Substitutions in a minibinder against a Chloroflexota nucleotidyltransferase domain

The starting design is a helical minibinder of 68 residues that lays its second helix against a nucleotidyltransferase domain-containing protein from Chloroflexota. All structures and binding outcomes here come from computation, and none has been measured.

Target sequence: MPMMYGFGPQRRQMLDAELQRLIDEMPQLGMESMFLIGPFARGEVGPGTALDLVVVQETDEPTHRRADFWTTHLRPRIGINFYVYTRDEFENPPSRDPVLHDAANNGERVYG

Starting binder: PSPEAEEVLELFKKVVKAVDEKSPEVEGALSKAIRAIRRFGRENPEYKEIGKKMIEFLEKYVEEKAAQ

A model of the two together, with the target as the first chain:
């Protein structure tokens, strides 16, 4: 059975609206800049398409807990993967980081 | 025109072309154009209302042609 839920216009509108909400709300919670990567950045819009977001912020949180801050405060209504870096980490990436490599080569700056 | 304005116009044109060609990539092209138009309006507030009208036009154009 073909699943039409979330395909085409409906899914695009959900992704666009959620991204715009994040851009409106995240700066006051400490976001310095943000880059869109992955399928949505490439123009892929399908039922399972999620937002893959590289977030630059100053934070004392350990790396593995940073995404939970954003998920908890934003309560996203679509799938979102937050990849959170401090400015220092973003500018001086630890060893070979595939997420930062993707952001540098293919990322779309959506804020900052 | 600024490089940012040129990007918006190019993305706008790509949506229209994708619609006219009945490309399967119309929704992706539309999403990219909407993002660029919104970013431009945020960075250039005097163009925010024009940007909203551009988005409305593109969404309507996509919808009308899809009904054929």
């Amino acid at each position: 059975m073909p699943m039409m839920y979330g395909f085409g216009p409906q899914r695009r509108q959900m992704l666009d609206a959620e991204l715009q909400r994040l851009i409106d709300e995240m700066p006051q919670l400490g976001m310095e800049s943000m880059f869109l990567i992955g399928p949505f950045a490439r123009g892929e819009v399908g039922p399972g398409t999620a937002l893959d977001l590289v977030v630059v912020q100053e934070t004392d949180e350990p790396t593995h807990r940073r995404a939970d801050f954003w998920t908890t405060h934003l309560r996203p209504r679509i799938g979102i993967n937050f990849y959170v870096y401090t400015r220092d980490e973003f500018e001086n990436p630890p060893s070979r980081d595939p997420v930062l490599h993707d952001a540098a080569n293919n990322g779309e700056r959506v804020y900052g | 025109p600024s490089p940012e304005a040129e990007e918006v116009l190019e993305l706008f044109k790509k949506v229209v072309k994708a619609v006219d060609e009945k490309s399967p990539e119309v929704e992706g092209a539309l999403s990219k154009a909407i993002r660029a138009i919104r970013r431009f309006g945020r960075e250039n507030p005097e163009y925010k209302e024009i940007g909203k009208k551009m988005i409305e036009f593109l969404e309507k154009y996509v919808e009308e042609k899809a009904a054929q």

At one end of helix 2, binder E27, L30 and S31 gather around target R12, which also pairs with E59 from helix 3. Binder S31 hydrogen bonds to target D16, and binder K32 rests against target R42. In the middle, binder R35 lies across target L19, L36 and F40. Farther along, binder R39, R42 and E43 meet the target strand running from E108 to Y111. Every substitution below is in the binder and is compared with the parent sequence, meaning the best design up to that point.

The first variant is R39→Y. The arginine forms a salt bridge with target E108 and a hydrogen bond to the backbone of target R109, but sits close to R109's positive charge. The substitution is predicted to improve binding and joins the parent sequence. The tyrosine lies against target R109, V110 and Y111 and hydrogen bonds to the backbone of G112. Binder R35 gains a hydrogen bond to the target F40 backbone, while binder E43 loses its salt bridge to R109. A neutral ring probably suits this spot because it covers the strand without charge repulsion.

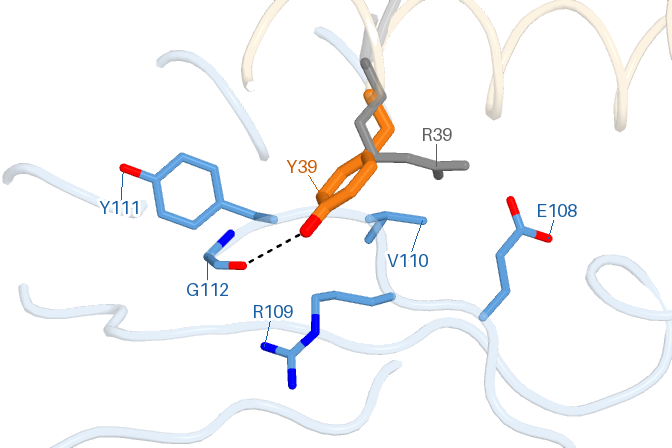
R39→Y beside target E108 to G112, with the old side chain gray, the new one orange and target residues blue. Throughout, dashed lines are the polar contacts of just the one model drawn; the discussion ignores those that don't recur across predictions.

R38→F changes a helix 2 arginine that only grazes target D16 and Q20. By the model, this variant is far less likely to bind. No reliable pose emerges, and such light contacts do not explain the loss, though a positive charge near D16 may matter.

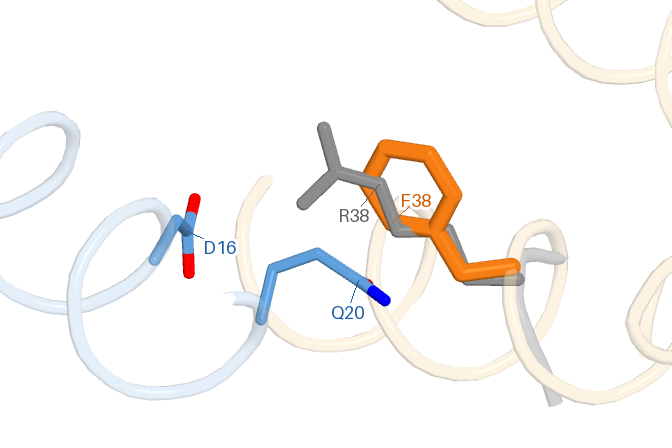
R38→F with target D16 and Q20.

In R42→I, the binder arginine being replaced leans on target I23 and hydrogen bonds to the backbone of target V110. The change is expected to reduce affinity sharply, and the binder has no dependable placement. Isoleucine is shorter and has no side-chain donor, so it presumably cannot keep the link to the strand.

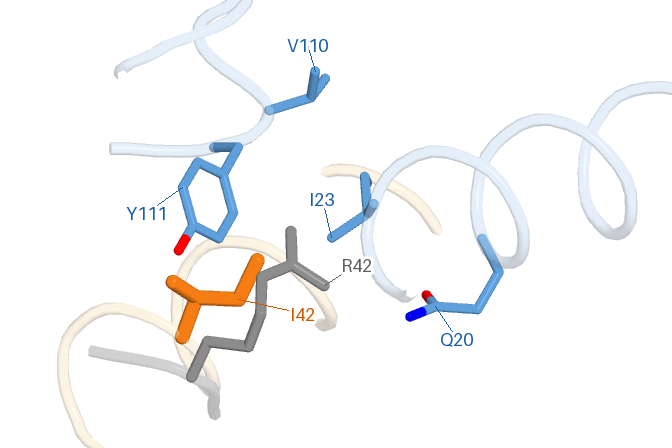
R42→I with target Q20, I23, V110 and Y111.

Y39→M + E43→L replaces the tyrosine covering target R109 to Y111, along with a glutamate that now has no stable contact. The pair is predicted to impair binding. The pose is uncertain, but methionine lacks both the flat ring and the hydroxyl, which may be the cost.

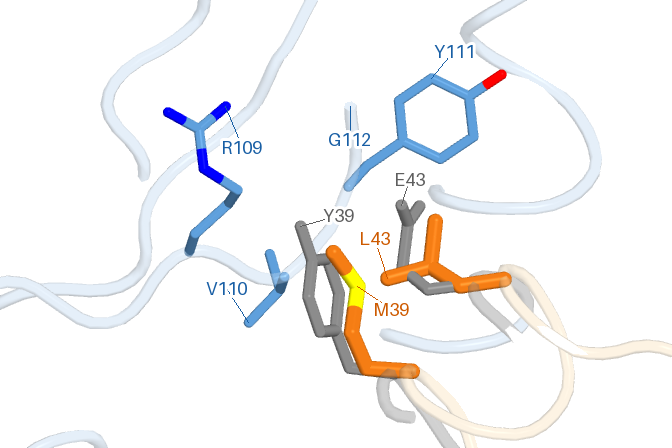
Y39→M + E43→L with target R109 to G112.

Y39→E + E43→K puts charged residues at the same two positions, the first on the strand and the second free. This is expected to hurt badly, and no clear pose results. Glutamate might seem a natural partner for target R109, but any attraction apparently fails to offset losing the ring and adding a lysine nearby.

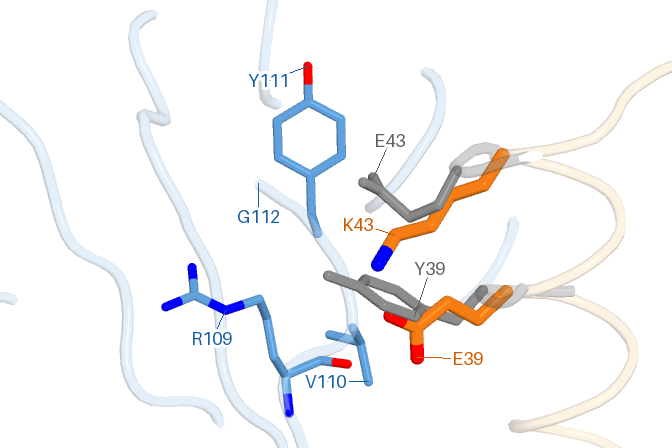
Y39→E + E43→K with target R109 to G112.

Next is G28→E + R35→V. The glycine brushes target G43 and V45, while the arginine spans target L19, L36 and F40 and pairs with E108. Predicted affinity drops steeply, with no trustworthy pose. Valine probably cannot reach across that patch, though glutamate crowding the target loop could also contribute.

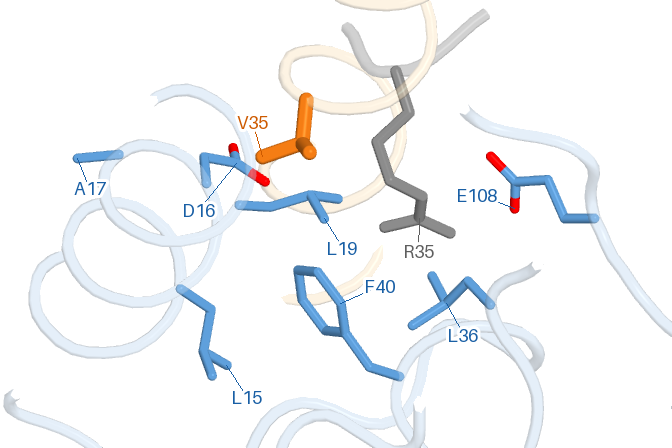
R35→V laid onto the parent's pose, with target L19, L36, F40 and E108.

R35→W + Y39→V exchanges that same central arginine and the tyrosine on the target strand. The model makes this variant much less likely to bind and cannot place it with confidence. Tryptophan offers nonpolar surface but no salt bridge, and valine covers little of what tyrosine does, so either could be responsible.

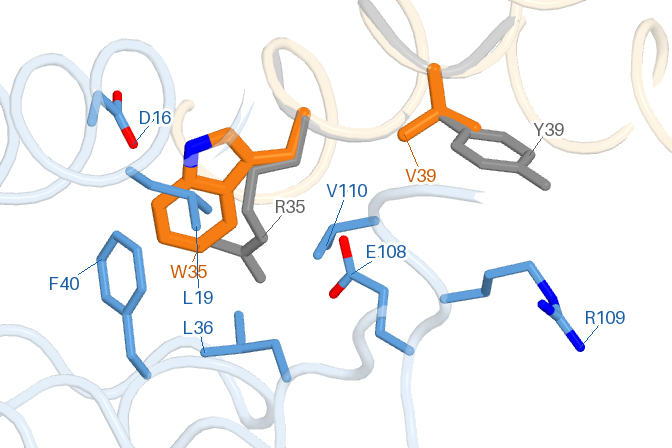
R35→W + Y39→V laid onto the parent's pose, with target L19, L36, F40 and E108 to V110.

K32→H + E43→F alters the lysine resting on target R42 and the unengaged glutamate. Together they are expected to reduce affinity greatly. Without a settled pose the cause is unclear, although trading two helix-friendly surface residues for rings may suit the binder itself poorly.

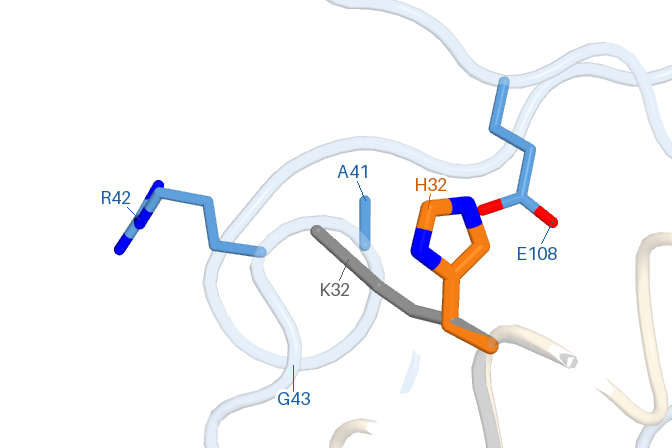
K32→H laid onto the parent's pose, with target A41, R42, G43 and E108.

R38→E reverses the charge at the position skimming target D16 and Q20. It is predicted to impair binding severely, leaving the pose unresolved. Both phenylalanine and glutamate remove a positive charge near D16, which suggests the arginine contributes more than its sparse contacts imply.

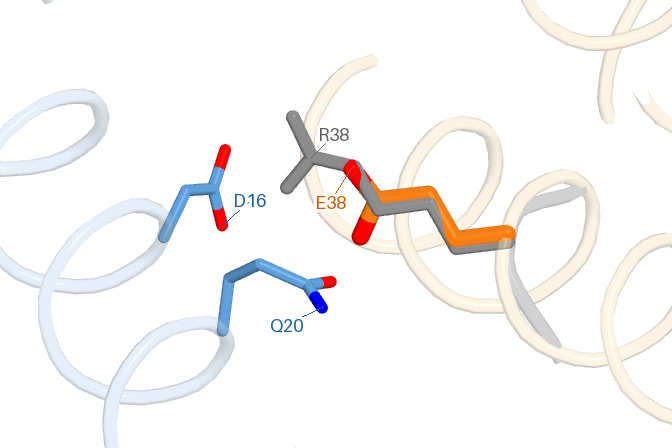
R38→E laid onto the parent's pose, with target D16 and Q20.

L30→W + R42→D changes the leucine against target R12 and the arginine that meets target I23 and V110. This combination is expected to hurt a great deal, and it yields no convincing pose. Aspartate, like isoleucine earlier, lacks arginine's reach and hydrogen-bond donors, and the bulky tryptophan may add trouble of its own.

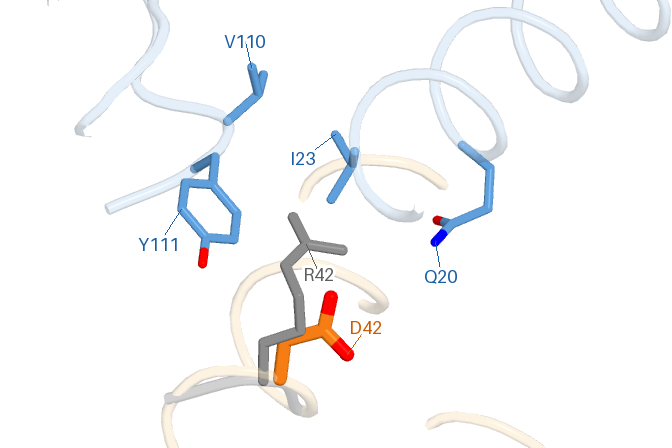
R42→D laid onto the parent's pose, with target Q20, I23, V110 and Y111.

In E27→Q + K52→E, the glutamate lies against target G8, P9 and R12 and forms a salt bridge with R12, while the helix 3 lysine has no lasting target contact. The variant is expected to enhance affinity greatly, and both substitutions are carried forward. Q27 keeps those neighbors, hydrogen bonds to R12 and adds target V45, and binder I34 now settles against target D16. A neutral amide may fit this partly nonpolar corner better. E52 stays off the interface, but its charge could matter indirectly, so neither substitution gets sole credit.

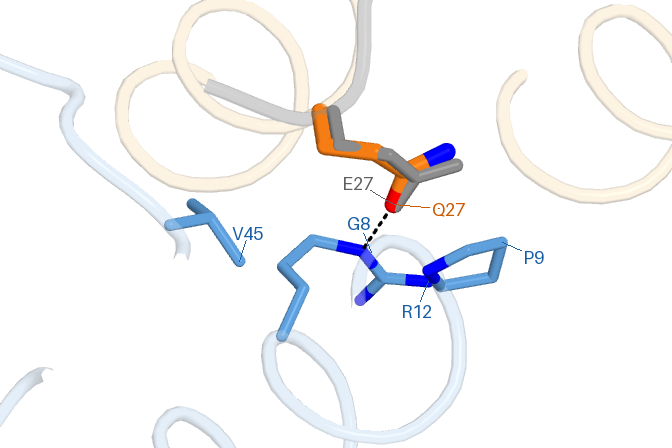
E27→Q with target G8, P9, R12 and V45.

V19→A + E59→I changes a helix 1 valine with no regular target contact and the helix 3 glutamate that pairs with target R12. By the model, the result is more likely to bind, and it becomes the parent sequence. A19 remains unengaged and I59 only brushes R12. The contacts do not explain the gain, but the salt bridge appears dispensable.

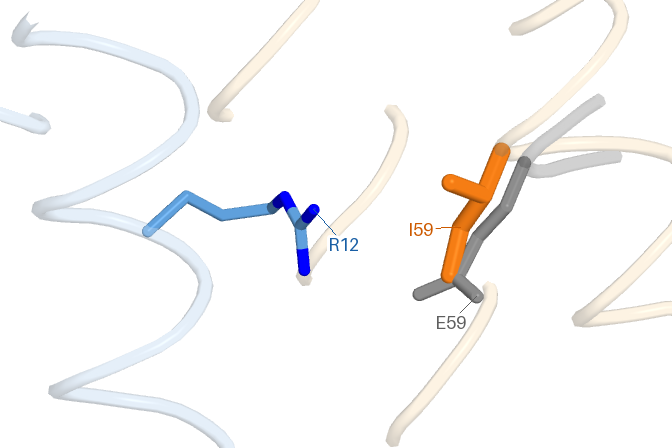
E59→I with target R12.

Q27→E + Y39→R restores two starting residues, replacing the glutamine bonded to target R12 and the tyrosine on the strand. It is predicted to impair binding heavily. Salt bridges return from binder E27, R39 and E43 to target R12, E108 and R109 respectively, yet the ring's packing and its bond to target G112 disappear. Exposed ion pairs, which compete with water, are plausibly a poor trade for that fit.

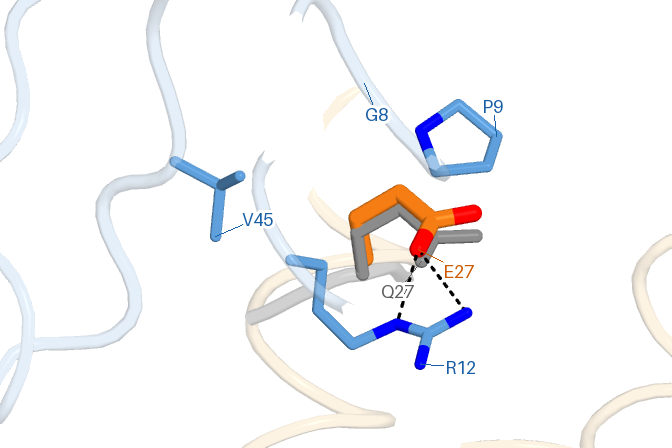
Q27→E with target G8, P9, R12 and V45.

R35→V + A66→V swaps the arginine over target L19, L36, F40 and E108, plus a helix 3 alanine that just reaches target P2. A large reduction in affinity is expected, and the placement is unreliable. Every variant lacking R35 has fared this way, which points to the arginine, although each carries a second substitution.

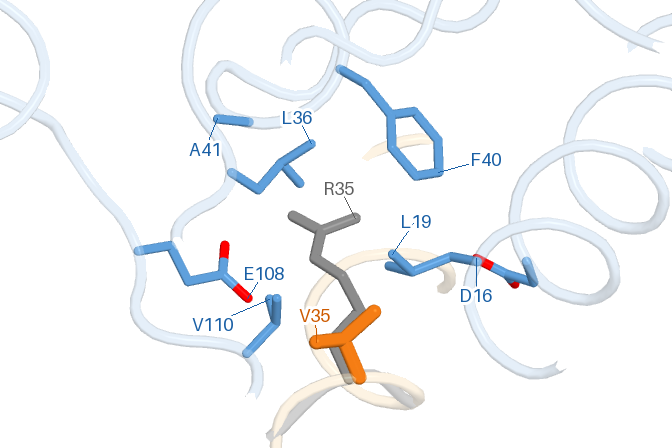
R35→V laid onto the parent's pose, with target L19, L36, F40 and E108.

I34→K puts a positive charge where isoleucine rests on target D16. The model rates it far less likely to bind. The lysine does form a salt bridge with D16, as does binder R35, but Q27 loses its contact with target G8 and P9 and its hydrogen bond to R12. The new pairing seems to draw the helix away from a better fit at that end.

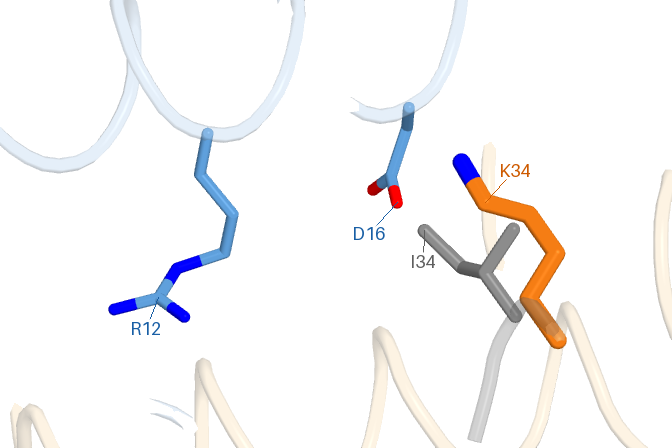
I34→K with target R12 and D16.

G28→A + Y39→R adds a methyl group near target G43 and V45 and replaces the ring over target R109 to Y111. This is expected to hurt substantially. The binder shifts, with R39 holding only target R109, close to its like charge, and A28 grazing target R12 and G43. Binder R35 again pairs with target D16 as Q27 loosens. Losing the tyrosine is a likely cause, but the alanine's share is unknown.

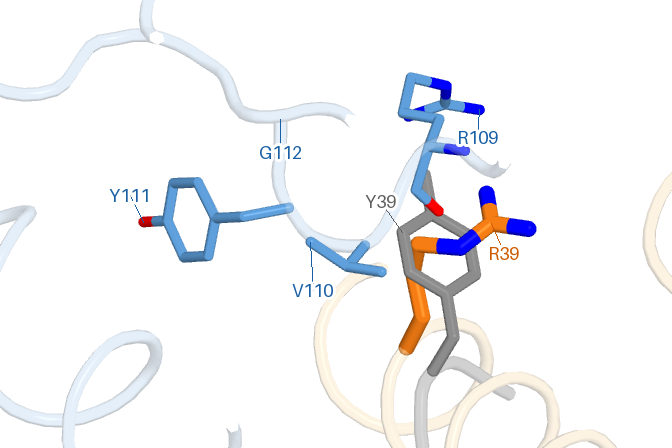
Y39→R with target R109 to G112.

I34→Y + R42→M changes the isoleucine on target D16 and the arginine at target I23 and V110. Predicted binding is about unchanged, and the parent sequence stays. The pose, however, is different: Y34 meets target T63 and H64, and M42 meets target I37, G38 and D52. The tie therefore says little about whether the original site tolerates either residue.

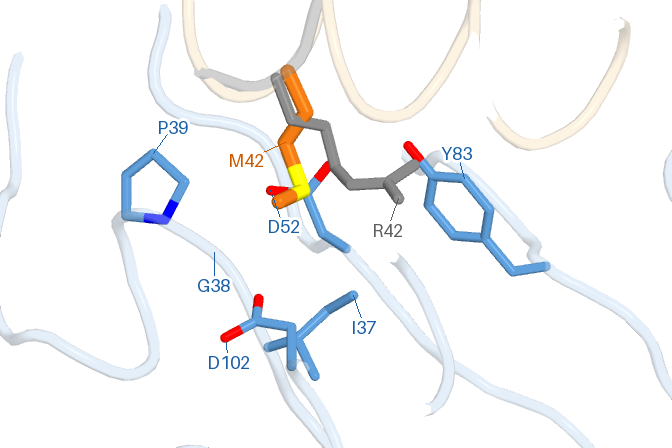
R42→M with the old binder laid onto the new pose, near target I37, G38 and D52.

Y39→R + E56→K replaces the strand-covering tyrosine and a helix 3 glutamate with no persistent target contact. The pair is predicted to impair binding strongly. K56 finds no partner, and R39 bonds to the target R109 backbone beside that residue's positive charge. The binder shifts much as it does with G28→A + Y39→R, suggesting that the shared substitution is the main problem.

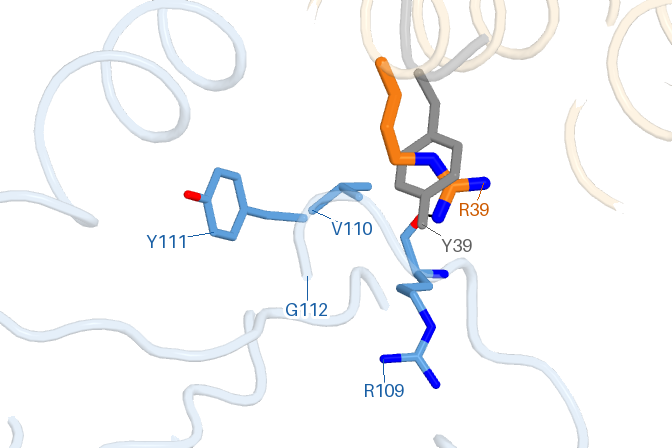
Y39→R alongside target R109, V110, Y111 and G112.

Q27→N + Y39→L shortens the amide at target G8, P9, R12 and V45 and puts an aliphatic side chain in place of the ring on the strand. It is expected to reduce affinity. N27 loses G8 and the hydrogen bond to R12, and L39 touches only target R109, although binder E43 regains its salt bridge there. Both replacements are probably too short for their sites.

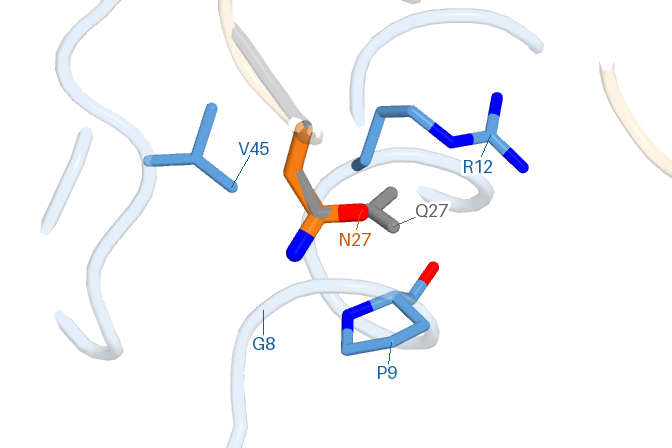
Q27→N with target G8, P9, R12 and V45.

The best design overall carries V19→A + E27→Q + R39→Y + K52→E + E59→I. By the model, it is far more likely to bind than the start, and its interface is predicted with confidence.

Final binder: PSPEAEEVLELFKKVVKAADEKSPEVQGALSKAIRAIRYFGRENPEYKEIGEKMIEFLIKYVEEKAAQ

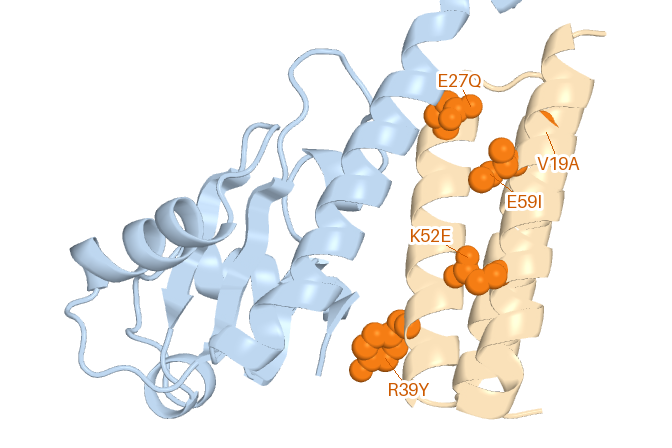
The final complex, with the target pale blue, the binder pale orange and side chains that differ from the start as orange spheres.

For this target, the predictions favor a single helix held at both ends and in the middle. At one end they favor glutamine at binder position 27, long enough to hydrogen bond to target R12 while touching G8, P9 and V45. Beside it, the nonpolar L30 and small, polar S31 also meet R12, K32 rests on target R42, and an uncharged I34 lies against target D16. In the middle they favor arginine at 35, which can both cover target L19, L36 and F40 and pair with E108. At the other end they favor tyrosine at 39 and arginine at 42, each combining packing with a hydrogen bond to the target backbone.

The predictions argue against shortening those anchors, placing a positive charge at binder position 34 or 39, or treating the lightly engaged R38 as free to change. Extra salt bridges are a poor guide here, since several variants gain them while losing packing and predicted affinity.